Tuning an antibody against a lipoyl-binding domain

The target is a bacterial lipoyl-binding domain-containing protein: MSVKVKSEVVGSVWKCECETGQTVGEGDVLFIIESMKMEIPVEATHAGTVSEVLVKEGESIAEGQLLAVVDPA

The starting antibody Fv, with its heavy chain (HC) and light chain (LC) each numbered sequentially, is: VH: EVQLVQSGAEVKKPGESLKISCKGSGYTSTFAFVGWVRQMPGKGLEWMGIISTLASFIRYSPSFQGQVTISADKSITTAYLQWSSLKASDTAMYYCARLEEDGDKIILHWGQGTLVTVSS VL: DIVMTQTPLSSPVTLGQPASISCRSSQSVDDKDGDDDLYWLQQRPGQPPRLLIYEASNRASGVPDRFSGSGAGTDFTLKISRVEAEDVGVYYCMQILMPPWTFGGGTKVEIK

The predicted pose of the binder on its target:
């Protein structure tokens, strides 16, 4: 059952720290979002494999926007 | 001008619950962050945590994680700080602060404070 | 957590003389664009904090020009060019680059 990784804030993708096929652990940083000049990490909530990355660095992000999908281990 | 108005002073006993509020008005943007700050008598300022105005983002400072609940009602632009069981050591002044984008500036507005006194 | 260290803890000053307050962060507080996410606050006796300086060097609305901020990266300074009686209070630096946001320990400015 896949896990959707969404942004909790409005902002832009400053860094993308994951790629499709990558194995990740709970708490691993997948993205860093810039929101109002803050640098906010978006972390994996579950260990698994990244099946999709849906955004690129520099992209504007809405609250709730899907950033990646992780298939749990 | 953004204004933050906090609920009034509280006198409570240990073990009682409490929820205090921070209502904002005069916003220039729809997205911001509201933080809660504790100032114990005679001490400096401590961030307790923050919440986005859309309520999707909540983060606590480590020493306050599990000690309080921060929440918001976005329909009335109000943030809350809540204790389930007050302790005498919770006696302090509590401020809300709103971080807001105004053009290319990131500025900070402060509430007037809520004094919470917890004594037997 | 980014630790903010202020010096001095207390700054007694003769009216009309300058005051200088230092804030040092444990790591850079510059954002990806090179803006310093460093803020200065004033808390007069019995009052809530008030924003003085945003992004290291910019005066907030209504702040007199005797207040100035400078610095970058990890080392920041707030200066009051000529201290007035109304400037008595505690001054804090704070960073907002990363949660949890953190404050310096405060510097008390008082008239001697």
């Amino acid at each position: 059952m896949s896990v959707k990784v969404k942004s909790e804030v409005v902002g832009s993708v400053w860094k993308c720290e994951c790629e499709t096929g990558q194995t990740v652990g709970e708490g691993d940083v997948l993205f860093i979002i810039e929101s109002m000049k803050m640098e906010i990490p978006v972390e994996a909530t579950h260990a698994g494999t990244v099946s999709e990355v849906l955004v690129k660095e520099g992209e504007s992000i809405a609250e709730g926007q899907l950033l990646a999908v992780v298939d749990p281990a | 001008e953004v204004q933050l108005v906090q609920s009034g002073a509280e006198v409570k006993k240990p073990g009682e619950s409490l929820k205090i509020s921070c209502k904002g008005s005069g916003y220039t943007s729809t997205f911001a962050f509201v933080g809660w700050v504790r100032q114990m008598p005679g001490k400096g300022l401590e961030w307790m945590g923050i919440i986005s105005t859309l309520a999707s983002f909540i983060r606590y400072s480590p020493s306050f994680q599990g000690q309080v609940t921060i929440s918001a009602d976005k329909s009335i632009t109000t943030a809350y700080l809540q204790w389930s069981s007050l302790k005498a050591s919770d006696t302090a002044m509590y401020y809300c602060a709103r971080l807001e984008e105004d053009g290319d500036k990131i500025i900070l507005h402060w509430g007037q404070g809520t004094l919470v006194t917890v004594s037997s | 957590d980014i630790v903010m260290t202020q010096t001095p803890l207390s700054s007694p000053v003769t009216l009309g003389q300058p005051a200088s307050i230092s804030c040092r962060s444990s790591q850079s507080v510059d954002d990806k664009d090179g803006d310093d996410d460093l803020y200065w606050l004033q808390q007069r006796p019995g009052q809530p904090p008030r924003l003085l300086i945003y992004e290291a060097s910019n005066r907030a609305s209504g702040v007199p020009d005797r207040f100035s901020g400078s610095g970058a990266g990890t080392d920041f300074t707030l200066k009051i060019s000529r201290v007035e009686a109304e400037d008595v209070g505690v001054y804090y630096c704070m960073q907002i680059l990363m949660p949890p946001w953190t404050f310096g320990g405060g510097t008390k400015v008082e008239i001697k």

Every structure and binding outcome here comes from computation, not from measurement.

Problem: What do LC Asp35Ser in CDR-L1 and LC Leu97Ile in CDR-L3 do?

Solution: The pair is predicted to be neutral, so the starting design remains the incumbent. Serine gives up a salt bridge to target Lys37. Isoleucine keeps leucine's packing and backbone hydrogen bond with target Glu39, a bond that needs no particular side chain.

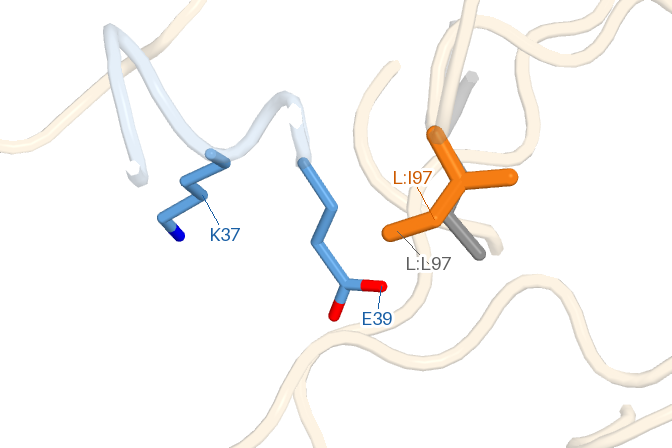
LC Leu97Ile beside target Lys37 and Glu39, with the old side chain gray, the new one orange and target residues blue. The close-ups each come from a single predicted structure, whose polar contacts are dashed; only those that persist from model to model count as bonds in the text.

Problem: What about HC Phe31Tyr in CDR-H1 with HC Leu54Thr in CDR-H2?

Solution: This design is expected to be a much stronger binder and becomes the incumbent. Phenylalanine lay against target Val9, Val10 and Met36; tyrosine keeps only Val10 but hydrogen-bonds to its backbone. Threonine adds a hydrogen bond to target Glu63, which leucine merely rested against. Both hydroxyls plausibly satisfy polar groups on the target's loops, though neither mutation is tested alone.

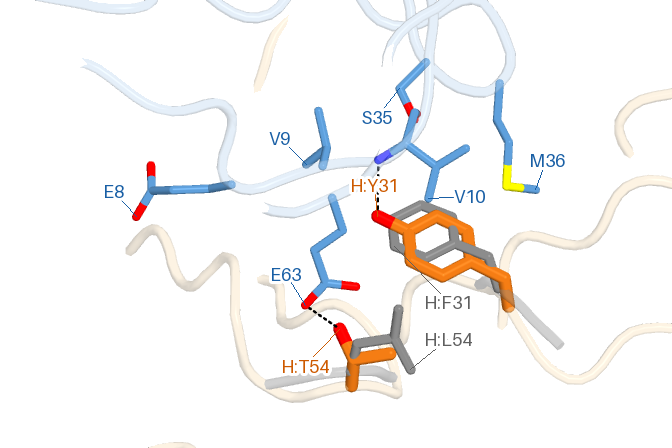
HC Phe31Tyr and Leu54Thr with target Val9, Val10, Met36 and Glu63.

Problem: How does HC Ile106Glu in CDR-H3 fare with LC Lys32Arg in CDR-L1?

Solution: Predicted binding is about the same, and neither is kept. Glutamate retains isoleucine's contacts with target Met36 and Lys37, while arginine retains lysine's with target Trp14 and Glu34. Each adds a salt bridge, to target Lys37 and Glu34 respectively, perhaps offset by the cost of stripping water from charges.

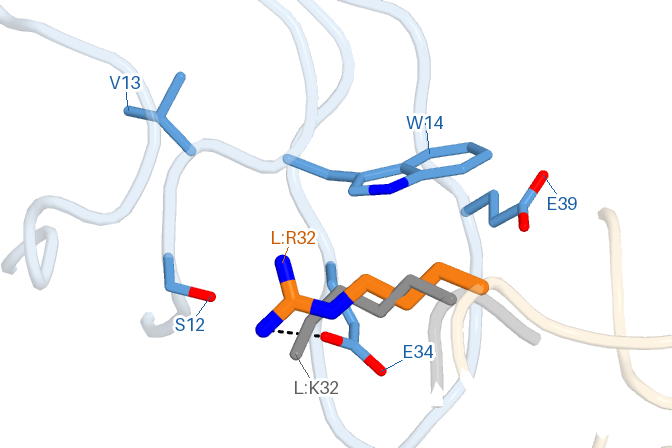
LC Lys32Arg near target Trp14 and Glu34.

Problem: What follows from HC Ala32Arg in CDR-H1 and HC Phe57Tyr in CDR-H2?

Solution: Together they are predicted to be strongly deleterious, and the incumbent stays. The new tyrosine covers target Glu8, Val9 and Ile40 as phenylalanine did. Alanine only grazed target Met36, whereas arginine presses against both Met36 and Val10, and HC Tyr31 loses its hold on that valine. The long side chain may be displacing its neighbor, although the other mutation could share the blame.

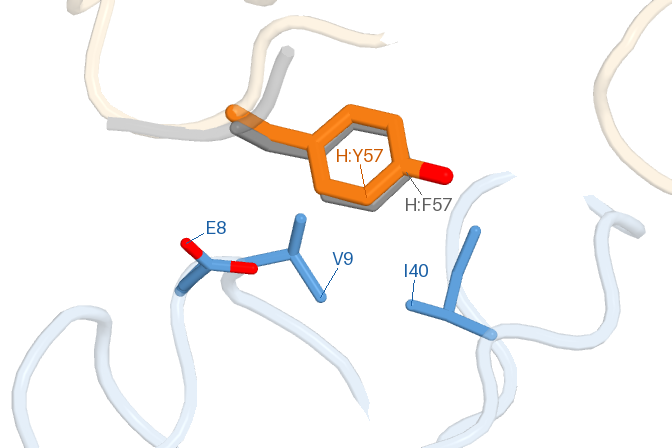
HC Phe57Tyr with target Glu8, Val9 and Ile40.

Problem: What happens with LC Asp37Asn in CDR-L1 and LC Met98Lys in CDR-L3?

Solution: A stronger binder is expected, and both mutations carry forward. Methionine hardly reached target Glu39, but lysine lies against it and forms a salt bridge. LC residue 37 only brushes target Lys37 before and after. The new charge pair is a tempting explanation, but this design cannot apportion the credit.

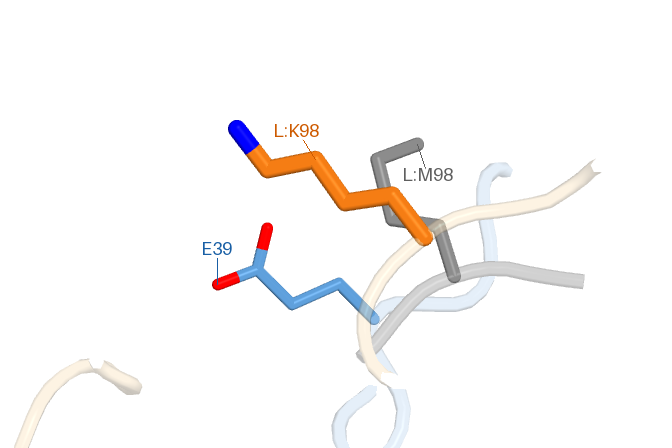
LC Met98Lys beside target Glu39.

Problem: Does HC Ser56Gly in CDR-H2 matter?

Solution: It is predicted to be neutral and is set aside. Glycine loses serine's hydrogen bond and packing with target Glu63. Those contacts seem dispensable, possibly because HC Thr54 engages the same carboxylate.

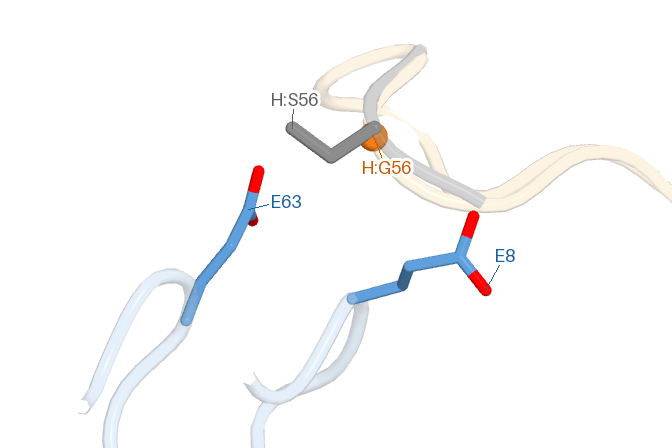
HC Ser56Gly near target Glu8 and Glu63.

Problem: What does LC Pro99Leu in CDR-L3 do?

Solution: The mutation is predicted to be beneficial and joins the incumbent. Proline skimmed target Glu39, and leucine only skims target Met38 and Ile40, so direct contact explains little. Elsewhere, LC Asp31 and Asp33 gain salt bridges to target Lys37 and HC Ala32 meets target Met36, while other contacts lapse, including that of LC Trp101 with target Met38. Removing proline's backbone constraint may let the loops settle differently.

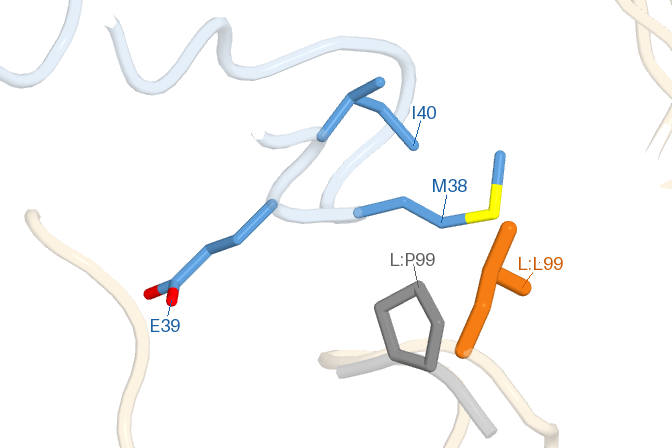
LC Pro99Leu with target Met38, Glu39 and Ile40.

Problem: How does LC Asp35Ser behave alone?

Solution: No real change in binding is expected, so aspartate stays. Its salt bridge to target Lys37 disappears with serine, as does the one from LC Asp33. With several acidic binder residues around that lysine, some are probably redundant.

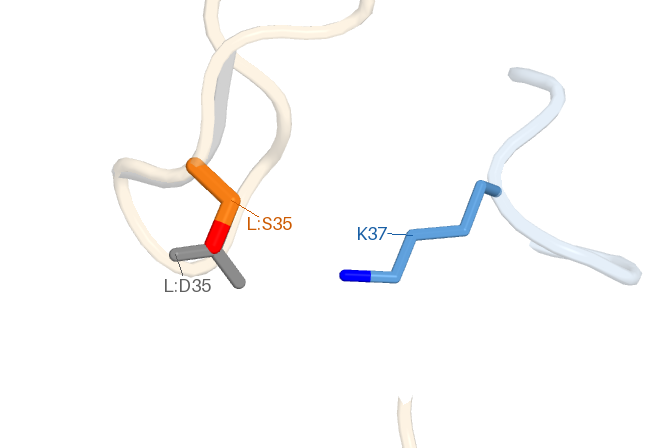
LC Asp35Ser beside target Lys37.

Problem: What about LC Asp31Glu, also in CDR-L1?

Solution: This is predicted to be neutral, leaving the incumbent in place. The longer acid preserves the salt bridge to target Lys37 and adds some packing against it, suggesting that either length serves.

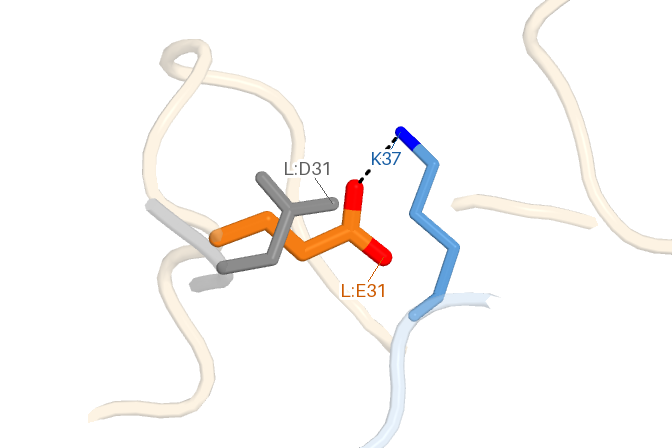
LC Asp31Glu beside target Lys37.

Problem: How do HC Ile50Trp in CDR-H2 and LC Leu97Trp fare together?

Solution: The design is expected to be a much weaker binder and is dropped. Isoleucine rested on target Met38, but its replacement finds no stable contact. LC Trp97 keeps the backbone bond to target Glu39 and spreads over target Trp14, Lys37 and Met38. Meanwhile HC Ala32, HC Phe33 and LC Asp31 each lose a contact, suggesting that the added bulk disturbs the surrounding fit.

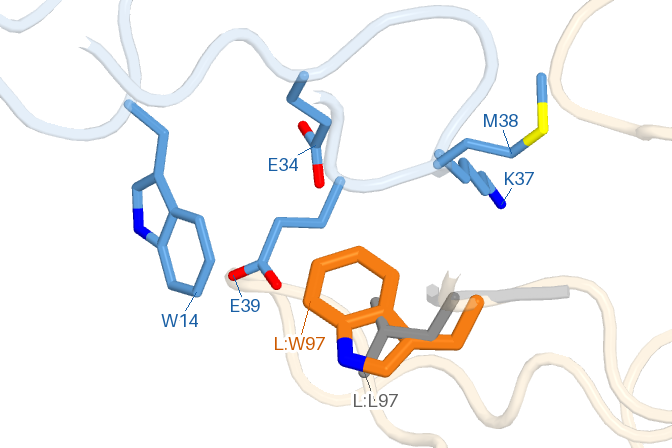
LC Leu97Trp among target Trp14, Lys37, Met38 and Glu39.

Problem: What comes of HC Ala32Met with HC Ile106Trp?

Solution: The combination is predicted to be deleterious, and neither is adopted. Both original residues sit against target Met36. The new methionine scarcely reaches it, and tryptophan contacts only target Lys37. A looser fit around target Met36 is a likely cause, even though HC Tyr31 now touches it.

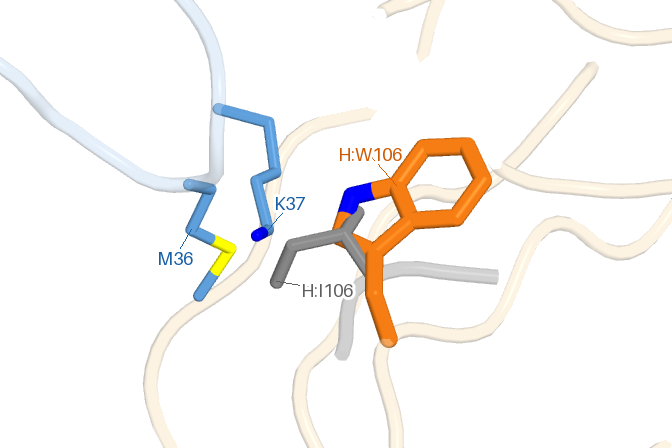
HC Ile106Trp with target Met36 and Lys37.

Problem: What does HC Ile50Trp do by itself?

Solution: A weaker binder is expected, so isoleucine remains. Here tryptophan does reach target Met38, but HC Ala32 and Ile106 come off target Met36, and HC Phe33 off target Ser35. The ring seems too large for this spot. The earlier pairing fared worse still, which suggests that LC Leu97Trp added to that loss.

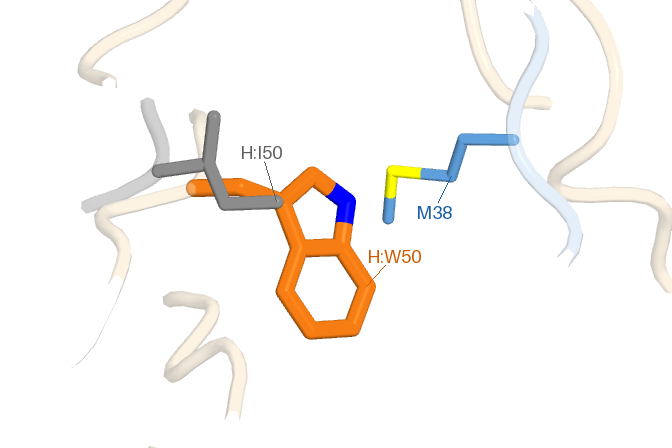
HC Ile50Trp beside target Met38.

Problem: What is the effect of HC Arg59Trp in CDR-H2 plus LC Leu97His?

Solution: They are predicted to be strongly deleterious, and the incumbent holds. Tryptophan forfeits arginine's salt bridge to target Glu8 and makes no lasting contact in return. Histidine keeps leucine's contacts with target Glu39 and adds a hydrogen bond, but LC Asp31 and Asp33 end up near the like-charged target Glu34. The lost bridge and this repulsion may both contribute; neither mutation is isolated.

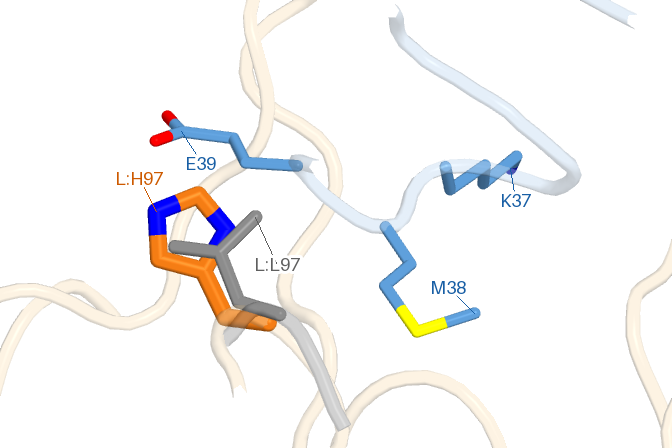
LC Leu97His with target Lys37, Met38 and Glu39.

Problem: What about HC Phe33Ser in CDR-H1 with LC Lys32Leu?

Solution: This design is expected to be a weaker binder and is not kept. Phenylalanine spans target Val9, Ser35, Met36 and Met38, while serine just grazes the two methionines. Leucine stays on target Trp14 but lacks lysine's contact with target Glu34. Uncovering the largely hydrophobic patch is a plausible cost, though either mutation may matter.

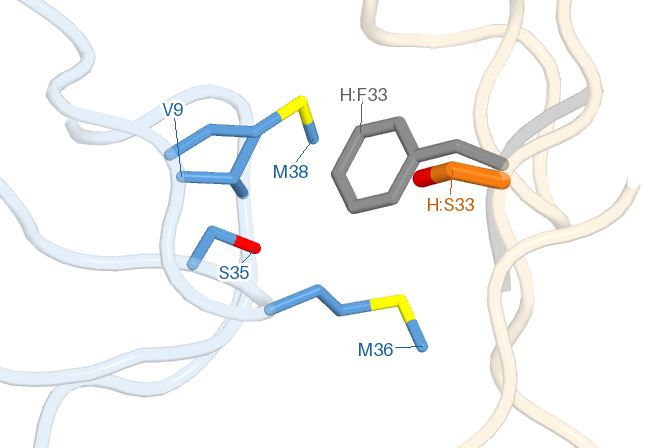
HC Phe33Ser facing target Val9, Ser35, Met36 and Met38.

Problem: Does LC Leu97Lys make a difference?

Solution: It is predicted to be neutral, and leucine stays. Lysine retains the backbone bond to target Glu39 and adds a salt bridge. Losses elsewhere, including packing on target Met36 and Met38, may cancel the gain.

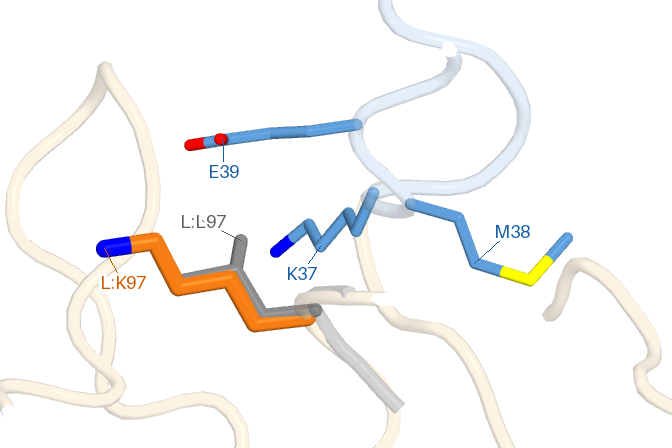
LC Leu97Lys near target Lys37, Met38 and Glu39.

Problem: How does HC Leu99Met in CDR-H3 fare with LC Leu97Arg?

Solution: The design is expected to bind about as well as the incumbent, which stays. Methionine extends leucine's contact with target Met38 to Met36. Arginine keeps the backbone bond, pairs with target Glu34 and Glu39, and hydrogen-bonds to the backbone of target Lys37. However, LC Asp33, Asn37 and Ile96 lose contacts, so the result looks like an even trade.

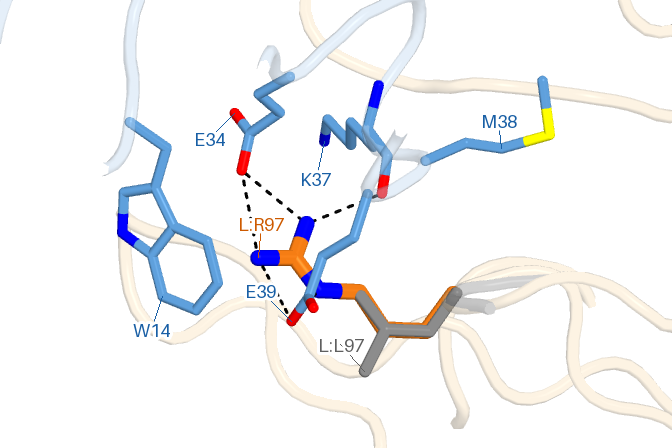
LC Leu97Arg among target Glu34, Lys37 and Glu39.

Problem: What does HC Ser56Tyr do?

Solution: The mutation is predicted to be neutral and is left out. Tyrosine exchanges serine's hydrogen bond to target Glu63 for broader packing across target Glu8, Glu63 and Gly64. With glycine, serine and tyrosine all faring alike, this position appears tolerant of size.

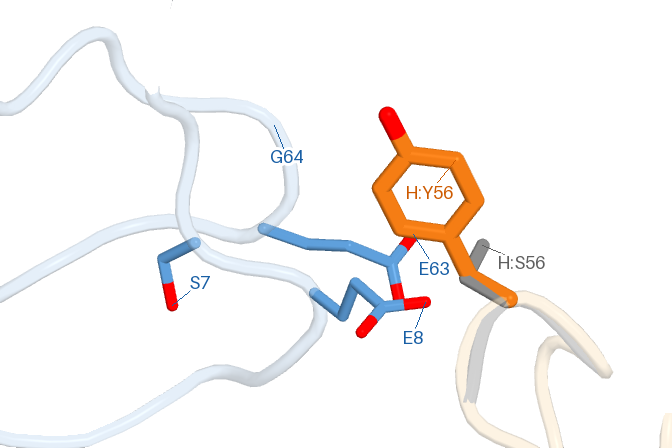
HC Ser56Tyr with target Glu8, Glu63 and Gly64.

The best design overall, expected to be a much stronger binder than the start, carries HC Phe31Tyr and Leu54Thr with LC Asp37Asn, Met98Lys and Pro99Leu: VH: EVQLVQSGAEVKKPGESLKISCKGSGYTSTYAFVGWVRQMPGKGLEWMGIISTTASFIRYSPSFQGQVTISADKSITTAYLQWSSLKASDTAMYYCARLEEDGDKIILHWGQGTLVTVSS VL: DIVMTQTPLSSPVTLGQPASISCRSSQSVDDKDGDDNLYWLQQRPGQPPRLLIYEASNRASGVPDRFSGSGAGTDFTLKISRVEAEDVGVYYCMQILKLPWTFGGGTKVEIK

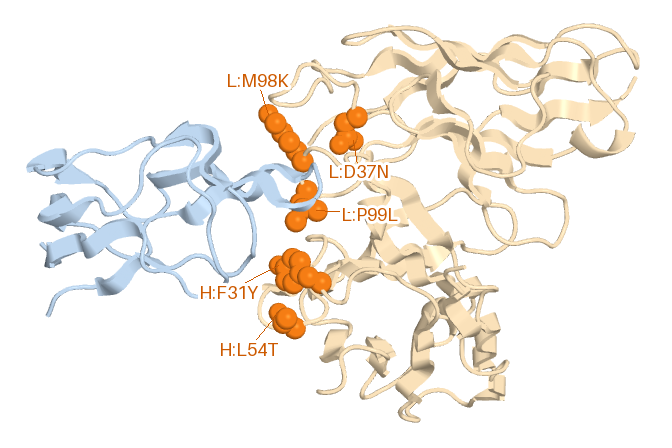
The final complex, with the target pale blue, the binder pale orange and side chains that differ from the start as orange spheres.

The predictions favor a snug hydrophobic cover for target Val9, Met36, Met38 and Ile40. That means aromatic rings at HC 33 and 57, a small alanine at HC 32, and medium aliphatic side chains at HC 50, 99 and 106, although glutamate at HC 106 is tolerated in one pairing. Beside this patch, they favor hydroxyls at HC 31 and 54, tested together, to meet the backbone of target Val10 and the side chain of target Glu63, and they retain HC Arg59 opposite target Glu8.

On the light chain, the favored design surrounds target Lys37 with acids and bonds to its backbone through LC Asn37. LC residue 97 holds the backbone of target Glu39 with every side chain tried. Leucine is preferred to proline at LC 99, and LC Lys98 is favored jointly with LC Asn37, although its salt bridge is not among the final contacts.

The predictions argue against tryptophan at HC 50 and, less directly because the mutations come in pairs, against bulk at HC 32 or 106, rings at LC 97, and giving up HC Phe33 or Arg59. Extra salt bridges often bring no predicted gain, so the safer course is to add polar contacts only where they leave the packing around the target's two methionines intact.